Tuning a minibinder against an arthropod glucosamine 6-phosphate N-acetyltransferase

The target enzyme: MCEFLAVMSQNLGTPDPNFDPELLFDPELLSDLALRPAEGLEIRPLRRDDYRKGFPELLSQLTTVGDYDEEAFRARFDAMRSCKHHYFVTVIEDKRVAKIIAASTLAVELKFIRNCALRGRLEDVVVNQTYRGKNLGRIIVQSIVHLARRVGCYKLSLDCKDDLIKFYESSGFKCEAGNANTMIIRL

The starting 68-residue minibinder: MLYTEDDDARLNLALYIARMRLERAADDRGLSRGERRRILRPFFARQSRILDRAEALWEESEARRAAQ

In silico complex, binder last:
């Protein structure tokens, strides 16, 4: 009993023997990326304090973010981190101004089909509009492809608007014929 | 023999399981962060080579399917 409680308390503010506890996932999964951003820009896992670096503001370019505070952000971060094999939110930070300027998510689906395979979904690609022309969209997408390979996904899929098809094709995705329908039910 | 999506799924799952076992062994031995990195980096390099070969097999198989 006492050793178990000691192990549990070690996860609350002690050195992490695996990786930095402020990171959403092991940064070694992002090592050796073929495409890297320019000097001054850092590609890395989401950090627990990225709320203060404008992460919600960046996401507002994509869709409605809502009205949440830093405590709610950290609670969601902690919930995602507790699902070790599921959520890989990757960001690009401009270190000169400490702002998050690009982001995307790999969401891993554990399946029973195909011999209990893993499938990845690419979600929420966003690049700060004032940083266009720096290839950040391609860089962040390729980082997710890289993650999916290392994690063990046999396939990576996404849904996108028609005007983004050419962008994703340039990153190696192919449109599957006969599977382009999105079905919705309100609940 | 043509390389199928099922073959690809089995290969990737095997690599995932191998990584999980490697990480569990590192945890059981109490390896430091740097020691874990020294084990994981060679694994990722090997995985990359294996998956590159698998992609080549897939492309050959797709070309054969298209020729039919």
């Amino acid at each position: 009993m006492c050793e178990f409680l000691a192990v549990m308390s070690q996860n609350l503010g002690t050195p992490d023997p695996n990786f930095d506890p402020e990171l959403l996932f092991d940064p070694e999964l992002l090592s050796d990326l073929a495409l890297r951003p320019a000097e001054g820009l850092e590609i890395r896992p989401l950090r627990r304090d990225d709320y203060r670096k404008g992460f919600p503001e960046l996401l507002s370019q994509l869709t409605t973010v809502g009205d949440y505070d830093e405590e709610a952000f950290r609670a969601r971060f902690d919930a995602m981190r507790s699902c070790k094999h599921h959520y890989f939110v990757t960001v690009i930070e401009d270190k000169r101004v400490a702002k998050i300027i690009a982001a995307s998510t790999l969401a891993v689906e554990l399946k029973f089909i195909r011999n209990c395979a893993l499938r990845g979904r690419l979600e929420d690609v966003v690049v700060n509009q004032t940083y266009r022309g720096k290839n950040l969209g391609r860089i962040i997408v390729q980082s997710i492809v890289h993650l999916a390979r290392r994690v063990g996904c046999y396939k990576l899929s996404l849904d996108c608007k028609d005007d983004l098809i050419k962008f994703y094709e340039s990153s190696g995705f192919k449109c599957e014929a006969g599977n382009a329908n999105t079905m919705i039910i309100r609940l | 023999m043509l390389y199928t999506e099922d073959d690809d799924a089995r290969l990737n799952l095997a690599l995932y399981i191998a990584r999980m076992r490697l990480e569990r062994a590192a945890d059981d031995r109490g390896l430091s962060r740097g020691e874990r990195r020294r084990i994981l980096r060679p694994f990722f390099a090997r995985q990359s080579r294996i998956l590159d070969r698998a992609e080549a097999l897939w492309e050959e198989s797709e070309a054969r399917r298209a020729a039919q």

The binder meets the target with two helices. Its first helix lies along the target's Arg114 to Leu118 and Val151 to Lys155, and reaches His85. Its second helix faces the target's Asn18, Phe19, Glu28, Leu29, Arg149 and Arg150.

Every structure and outcome described here is computed, and none is measured. Each trial mutates the running best, initially the starting design, and is compared with it.

Trial 1. What happens when Y16L in the first helix is combined with E55D in the second?

Prediction: The rank is essentially unchanged, and neither mutation is kept. Leu16 rests against the target's Leu118, as the tyrosine does, and adds Phe4. The shorter Asp55 preserves the salt bridge to target Arg149. Elsewhere, binder Arg10 leaves target Asn115, and binder Arg19 loses its hydrogen bond to the target's Val151 backbone. Gains and losses may cancel.

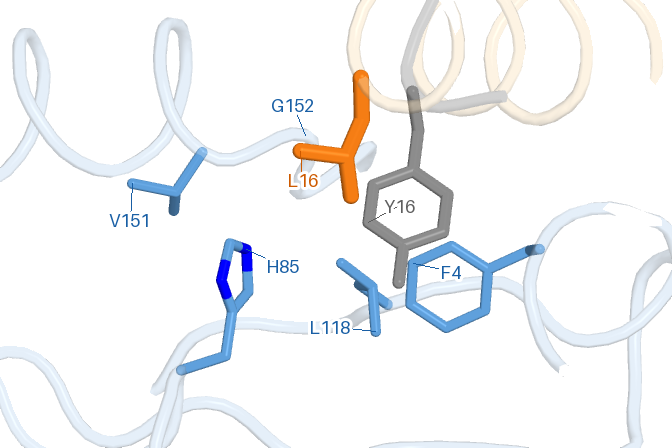
Y16L near target Phe4, His85 and Leu118, with the old side chain gray, the new one orange and target residues blue. Here and below, any dashes link polar atoms that lie close in one sampled model; the description keeps to bonds found in a majority of the models.

Trial 2. How does the design respond to D27M in the first helix together with R37E in the second?

Prediction: It ranks about level, so both are set aside. Asp27 only grazes target Asn18, whereas Met27 lies against Thr14. Glu37 still touches target Glu28, but a salt bridge becomes a meeting of like charges. Binder Arg10 again leaves Asn115. Either the bridge matters little or the methionine compensates.

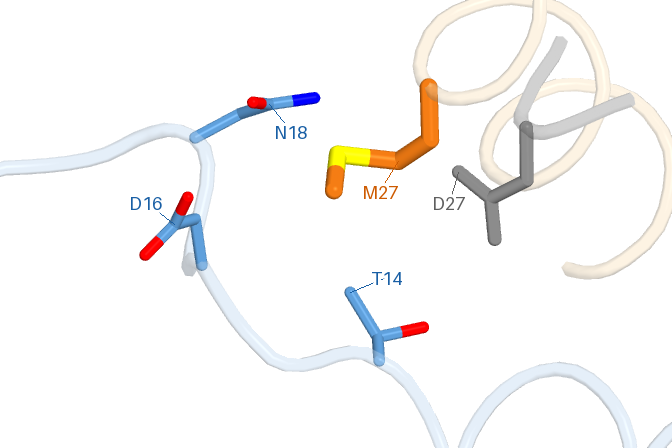
D27M beside target Thr14, Asp16 and Asn18.

Trial 3. What does I17R do in the first helix?

Prediction: The rank hardly moves, and Ile17 stays. Neither side chain has a steady contact with the target, which may explain why a charge can replace a hydrophobic group here. Binder Arg10 once more loses touch with Asn115.

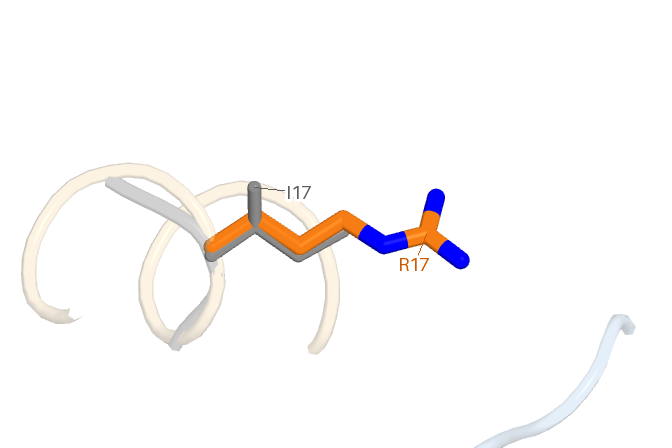
I17R, with the old binder laid onto the new pose and no target residue near enough to draw.

Trial 4. How does L51A in the second helix fare?

Prediction: It is expected to be a weaker binder, and Leu51 remains. Both side chains touch target Arg149. Arginine has a hydrocarbon stem beneath its charged tip, and leucine probably covers more of it than alanine's methyl group can.

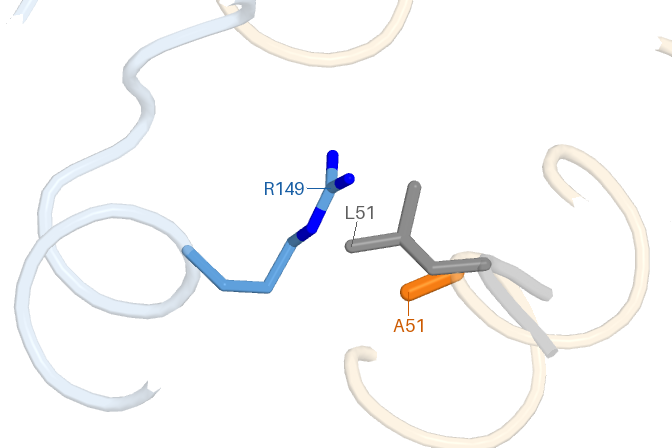
L51A next to target Arg149.

Trial 5. What follows from F44I, also in the second helix?

Prediction: The design ranks far lower and is discarded. Phe44 sits against target Glu28, Leu29 and Arg150, bridging segments far apart in sequence. With isoleucine, the binder cannot be placed reliably, so its contacts are unknown. Hydrophobicity alone seems insufficient: the site probably needs the reach and flat face of the ring.

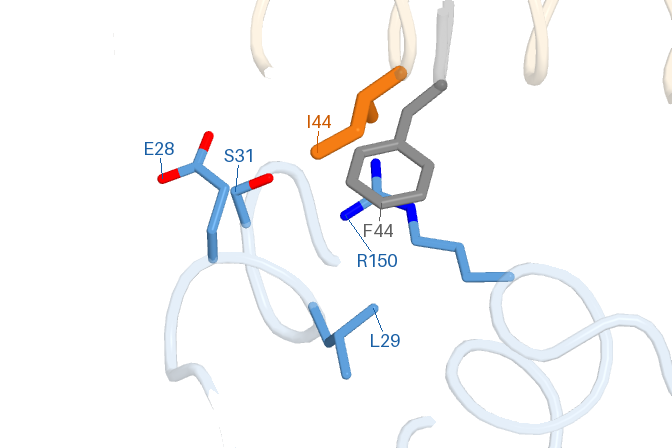
F44I among target Glu28, Leu29, Ser31 and Arg150.

Trial 6. What is the effect of R33Y, near the start of the second helix?

Prediction: This mutation is predicted to improve binding, and it enters the running best. Tyr33 keeps the arginine's contacts with target Asn18 and Phe19. It also settles against Asp26 and hydrogen-bonds to that residue and to the Glu28 backbone. A rigid ring with a hydroxyl tip plausibly suits this mix of aromatic and polar neighbours.

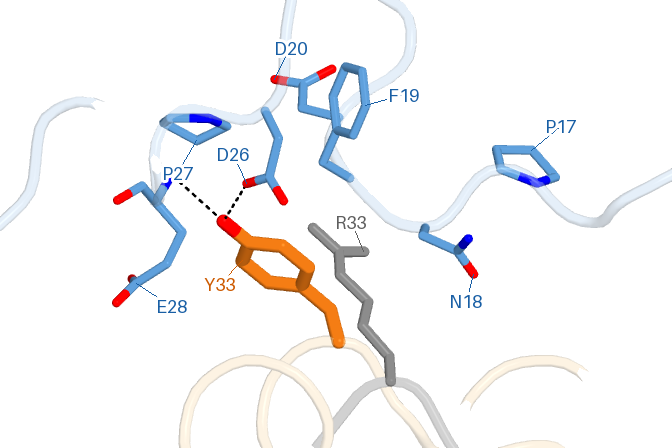
R33Y with target Asn18, Phe19, Asp26 and Glu28.

Trial 7. With Tyr33 in place, how does I17R behave?

Prediction: The two designs rank much alike, and the mutation is dropped. In this model Ile17 leans on target Phe4, while Arg17 merely brushes Asn115. Binder Tyr33 gains a backbone-to-backbone hydrogen bond with target Asp16, and binder Arg36 bonds to the Pro17 backbone, without any net benefit.

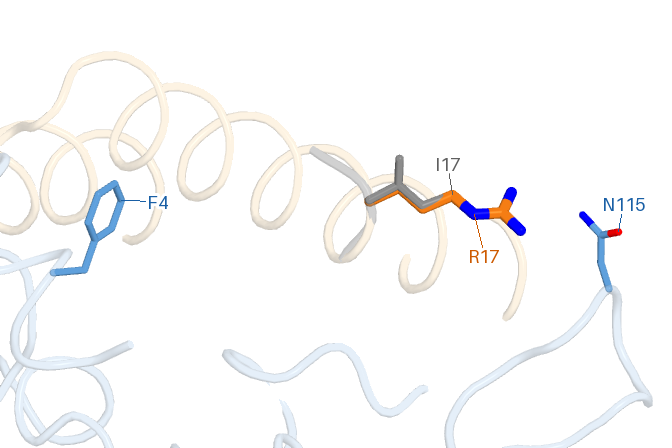
I17R near target Phe4 and Asn115.

Trial 8. What comes of L13T in the first helix?

Prediction: The design ranks higher, and Thr13 is carried forward. In the running best Leu13 presses on target Asn115; the threonine only skims Asn115, Cys116 and Ala117. A smaller, more polar side chain may sit more comfortably beside this loop, but the contacts do not explain the gain.

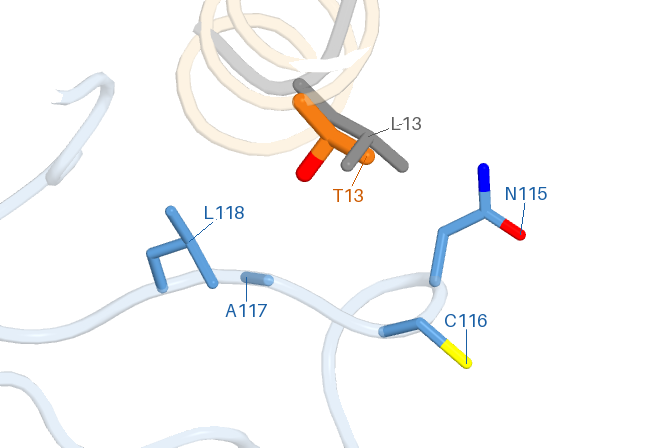
L13T beside target Asn115, Cys116, Ala117 and Leu118.

Trial 9. How does I17R do now that position 13 is threonine?

Prediction: There is no appreciable change, so Ile17 is retained. The isoleucine has no lasting contact here, and the arginine just reaches target Asn115 and Cys116. Similar results in three backgrounds suggest that position 17 is peripheral.

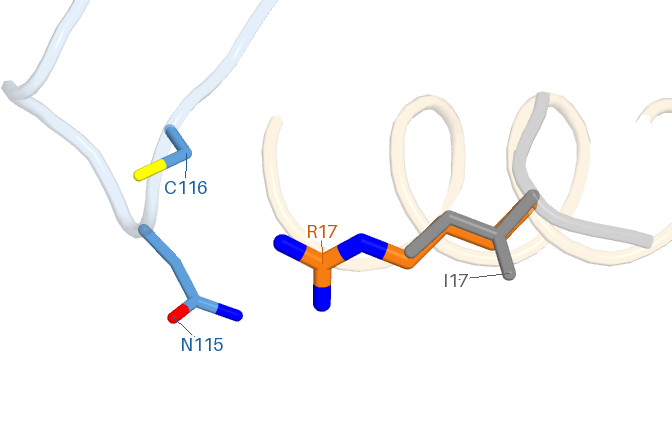
I17R near target Asn115 and Cys116.

Trial 10. What does L51Y bring to the second helix?

Prediction: The modelled interface deteriorates sharply, and Leu51 stays. Tyr51 still lies on target Arg149 and hydrogen-bonds to its backbone, but binder Gln47 loses its own bond to that backbone. Binder Tyr33 no longer packs against target Asp26, and binder Glu23 comes close to that like charge. New bonds from binder Thr13 to the target's Asn115 and Cys116 backbone do not make up for it. The bulky ring may shift the whole binder; taken with the alanine result, this suggests a preference for medium size.

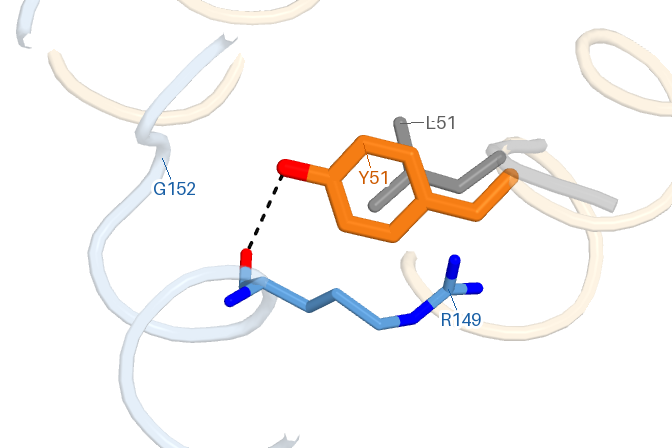
L51Y beside target Arg149 and Gly152.

Trial 11. Where does E55S, in the second helix, leave the design?

Prediction: It stays at about the same rank, and Glu55 is kept. In this background the glutamate has only a glancing contact with target Arg149, as does the serine. The charge at position 55 appears dispensable, perhaps because binder Asp52 also pairs with that arginine.

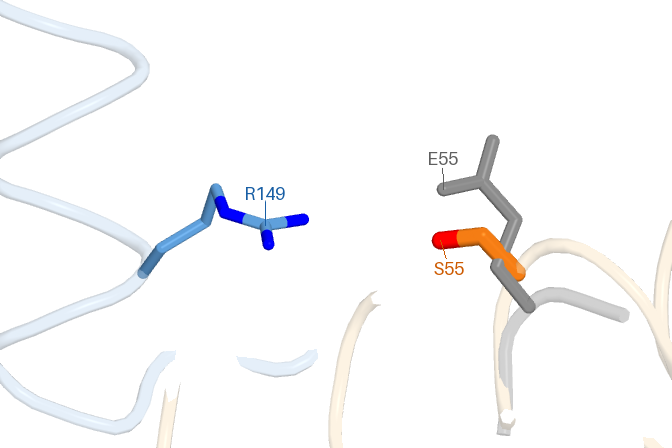
E55S near target Arg149.

Trial 12. What about D6E, early in the first helix?

Prediction: The ranking is effectively a tie, and Asp6 remains. Both acids form a salt bridge with target Arg114, and the longer glutamate also lies against it. A flexible arginine can presumably accommodate either length.

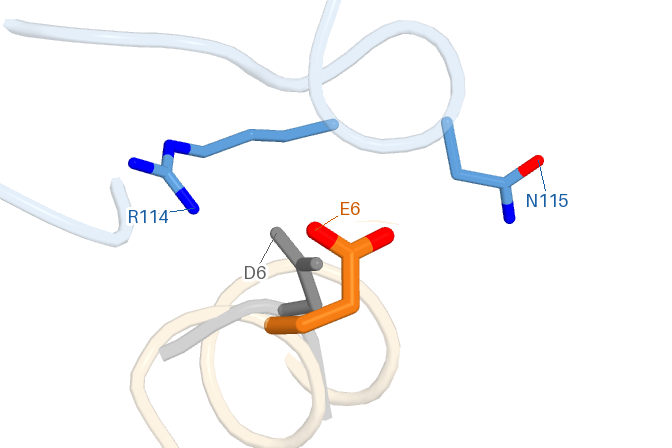
D6E with target Arg114 and Asn115.

Trial 13. How do N12H in the first helix and Y33R in the second perform together?

Prediction: The pair is predicted to impair binding and is not adopted. His12 meets target Gly152, Cys153 and Tyr154, just as Asn12 does. Arg33 holds on to target Asn18 and Phe19 but gives up the tyrosine's packing and hydrogen bond with Asp26. Since this reverses the gain of trial 6, position 33 is the likely cause, although the histidine's own effect is unknown.

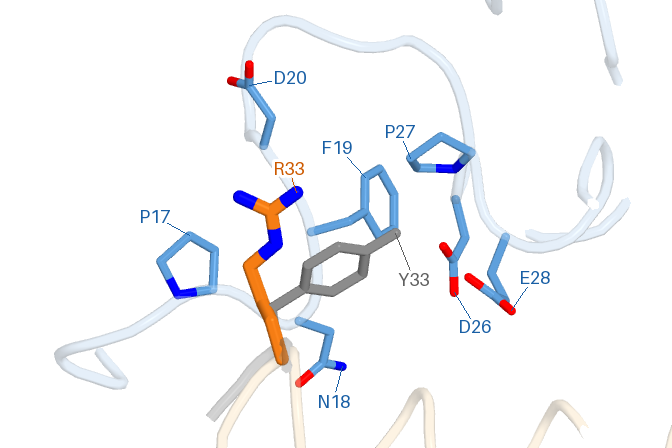
Y33R with target Asn18, Phe19, Asp26 and Glu28.

Trial 14. What results from D8N in the first helix with L40N in the second?

Prediction: The modelled interface improves, and both mutations join the running best. Asp8 scarcely meets target Tyr154, while Asn8 hydrogen-bonds to its backbone; unlike a carboxylate, an amide can donate such a bond as well as accept one. Leu40 has only a slight contact with target Asp26, and Asn40 has no steady partner. Binder Arg36 also comes to rest on target Pro17. Neither mutation is tested alone, so the credit cannot be divided.

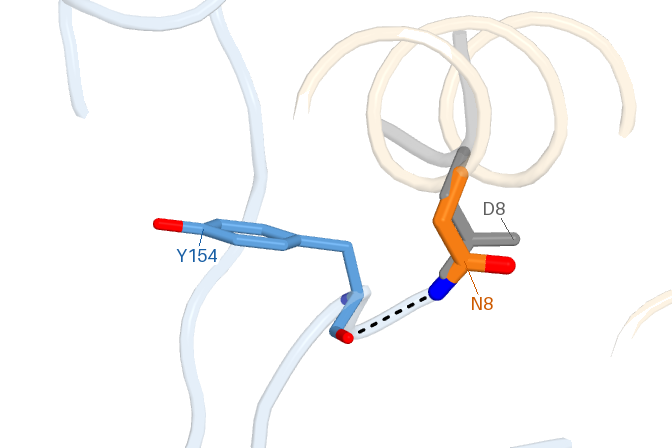
D8N beside target Tyr154.

Trial 15. What happens with R41P in the second helix?

Prediction: The design ranks lower, so Arg41 stays. The arginine lies along target Glu28 and forms a salt bridge with it, whereas proline hardly reaches it. Binder Phe44 gains contact with Glu28, but binder Arg36 leaves Pro17. Proline also lacks the backbone hydrogen that a helix relies on, so both the lost bridge and helix distortion may contribute.

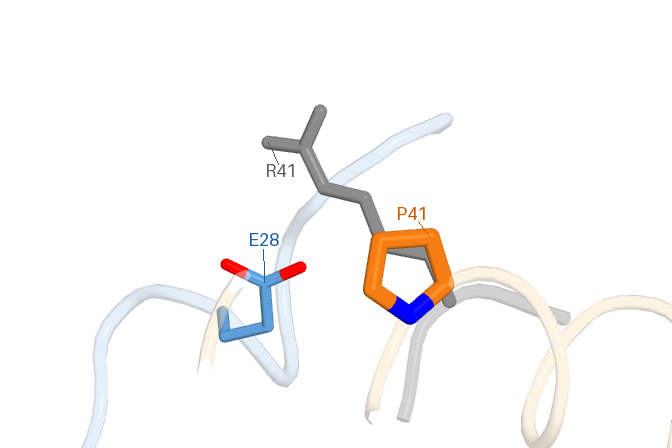
R41P next to target Glu28.

The best design overall is the one from trial 14, carrying D8N, L13T, R33Y and L40N. It ranks far higher than the starting design, and its interface is predicted with confidence.

Its sequence: MLYTEDDNARLNTALYIARMRLERAADDRGLSYGERRRINRPFFARQSRILDRAEALWEESEARRAAQ

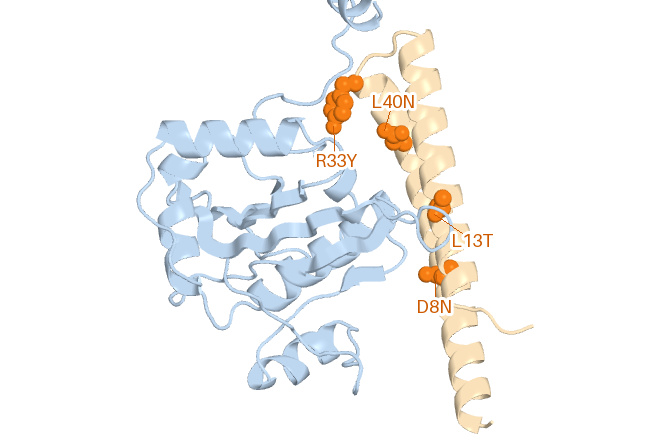
The whole final complex, with the target pale blue, the binder pale orange and the side chains that differ from the start as orange spheres.

On the binder's second helix, the predictions favor phenylalanine at position 44, against target Leu29 and Arg150, and tyrosine at 33, against Asn18, Phe19 and Asp26. They favor a medium-sized hydrophobic side chain, leucine, at 51, where it covers target Arg149. Around these, binder Arg37 and Arg41 pair with target Glu28, Asp52 and Glu55 pair with Arg149, and Gln47 bonds to the backbone of Arg149 and Arg150.

On the first helix, they favor threonine over leucine at 13, and asparagine at 8 when accompanied by asparagine at 40 on the second. The modelled interface also has binder Glu5 bridging target Arg114 and Lys155, Asn12 against Gly152 to Tyr154, Tyr16 on Leu118, and Arg19 bonded to the Arg150 and Val151 backbone, though none of these is tested alone. Positions 6, 17 and 55 tolerate the substitutions tried.

The predictions argue against isoleucine at 44, alanine or tyrosine at 51, arginine in place of Tyr33, and proline at 41. They also favor overall fit above any single new bond: Tyr51 makes one and still ranks far lower.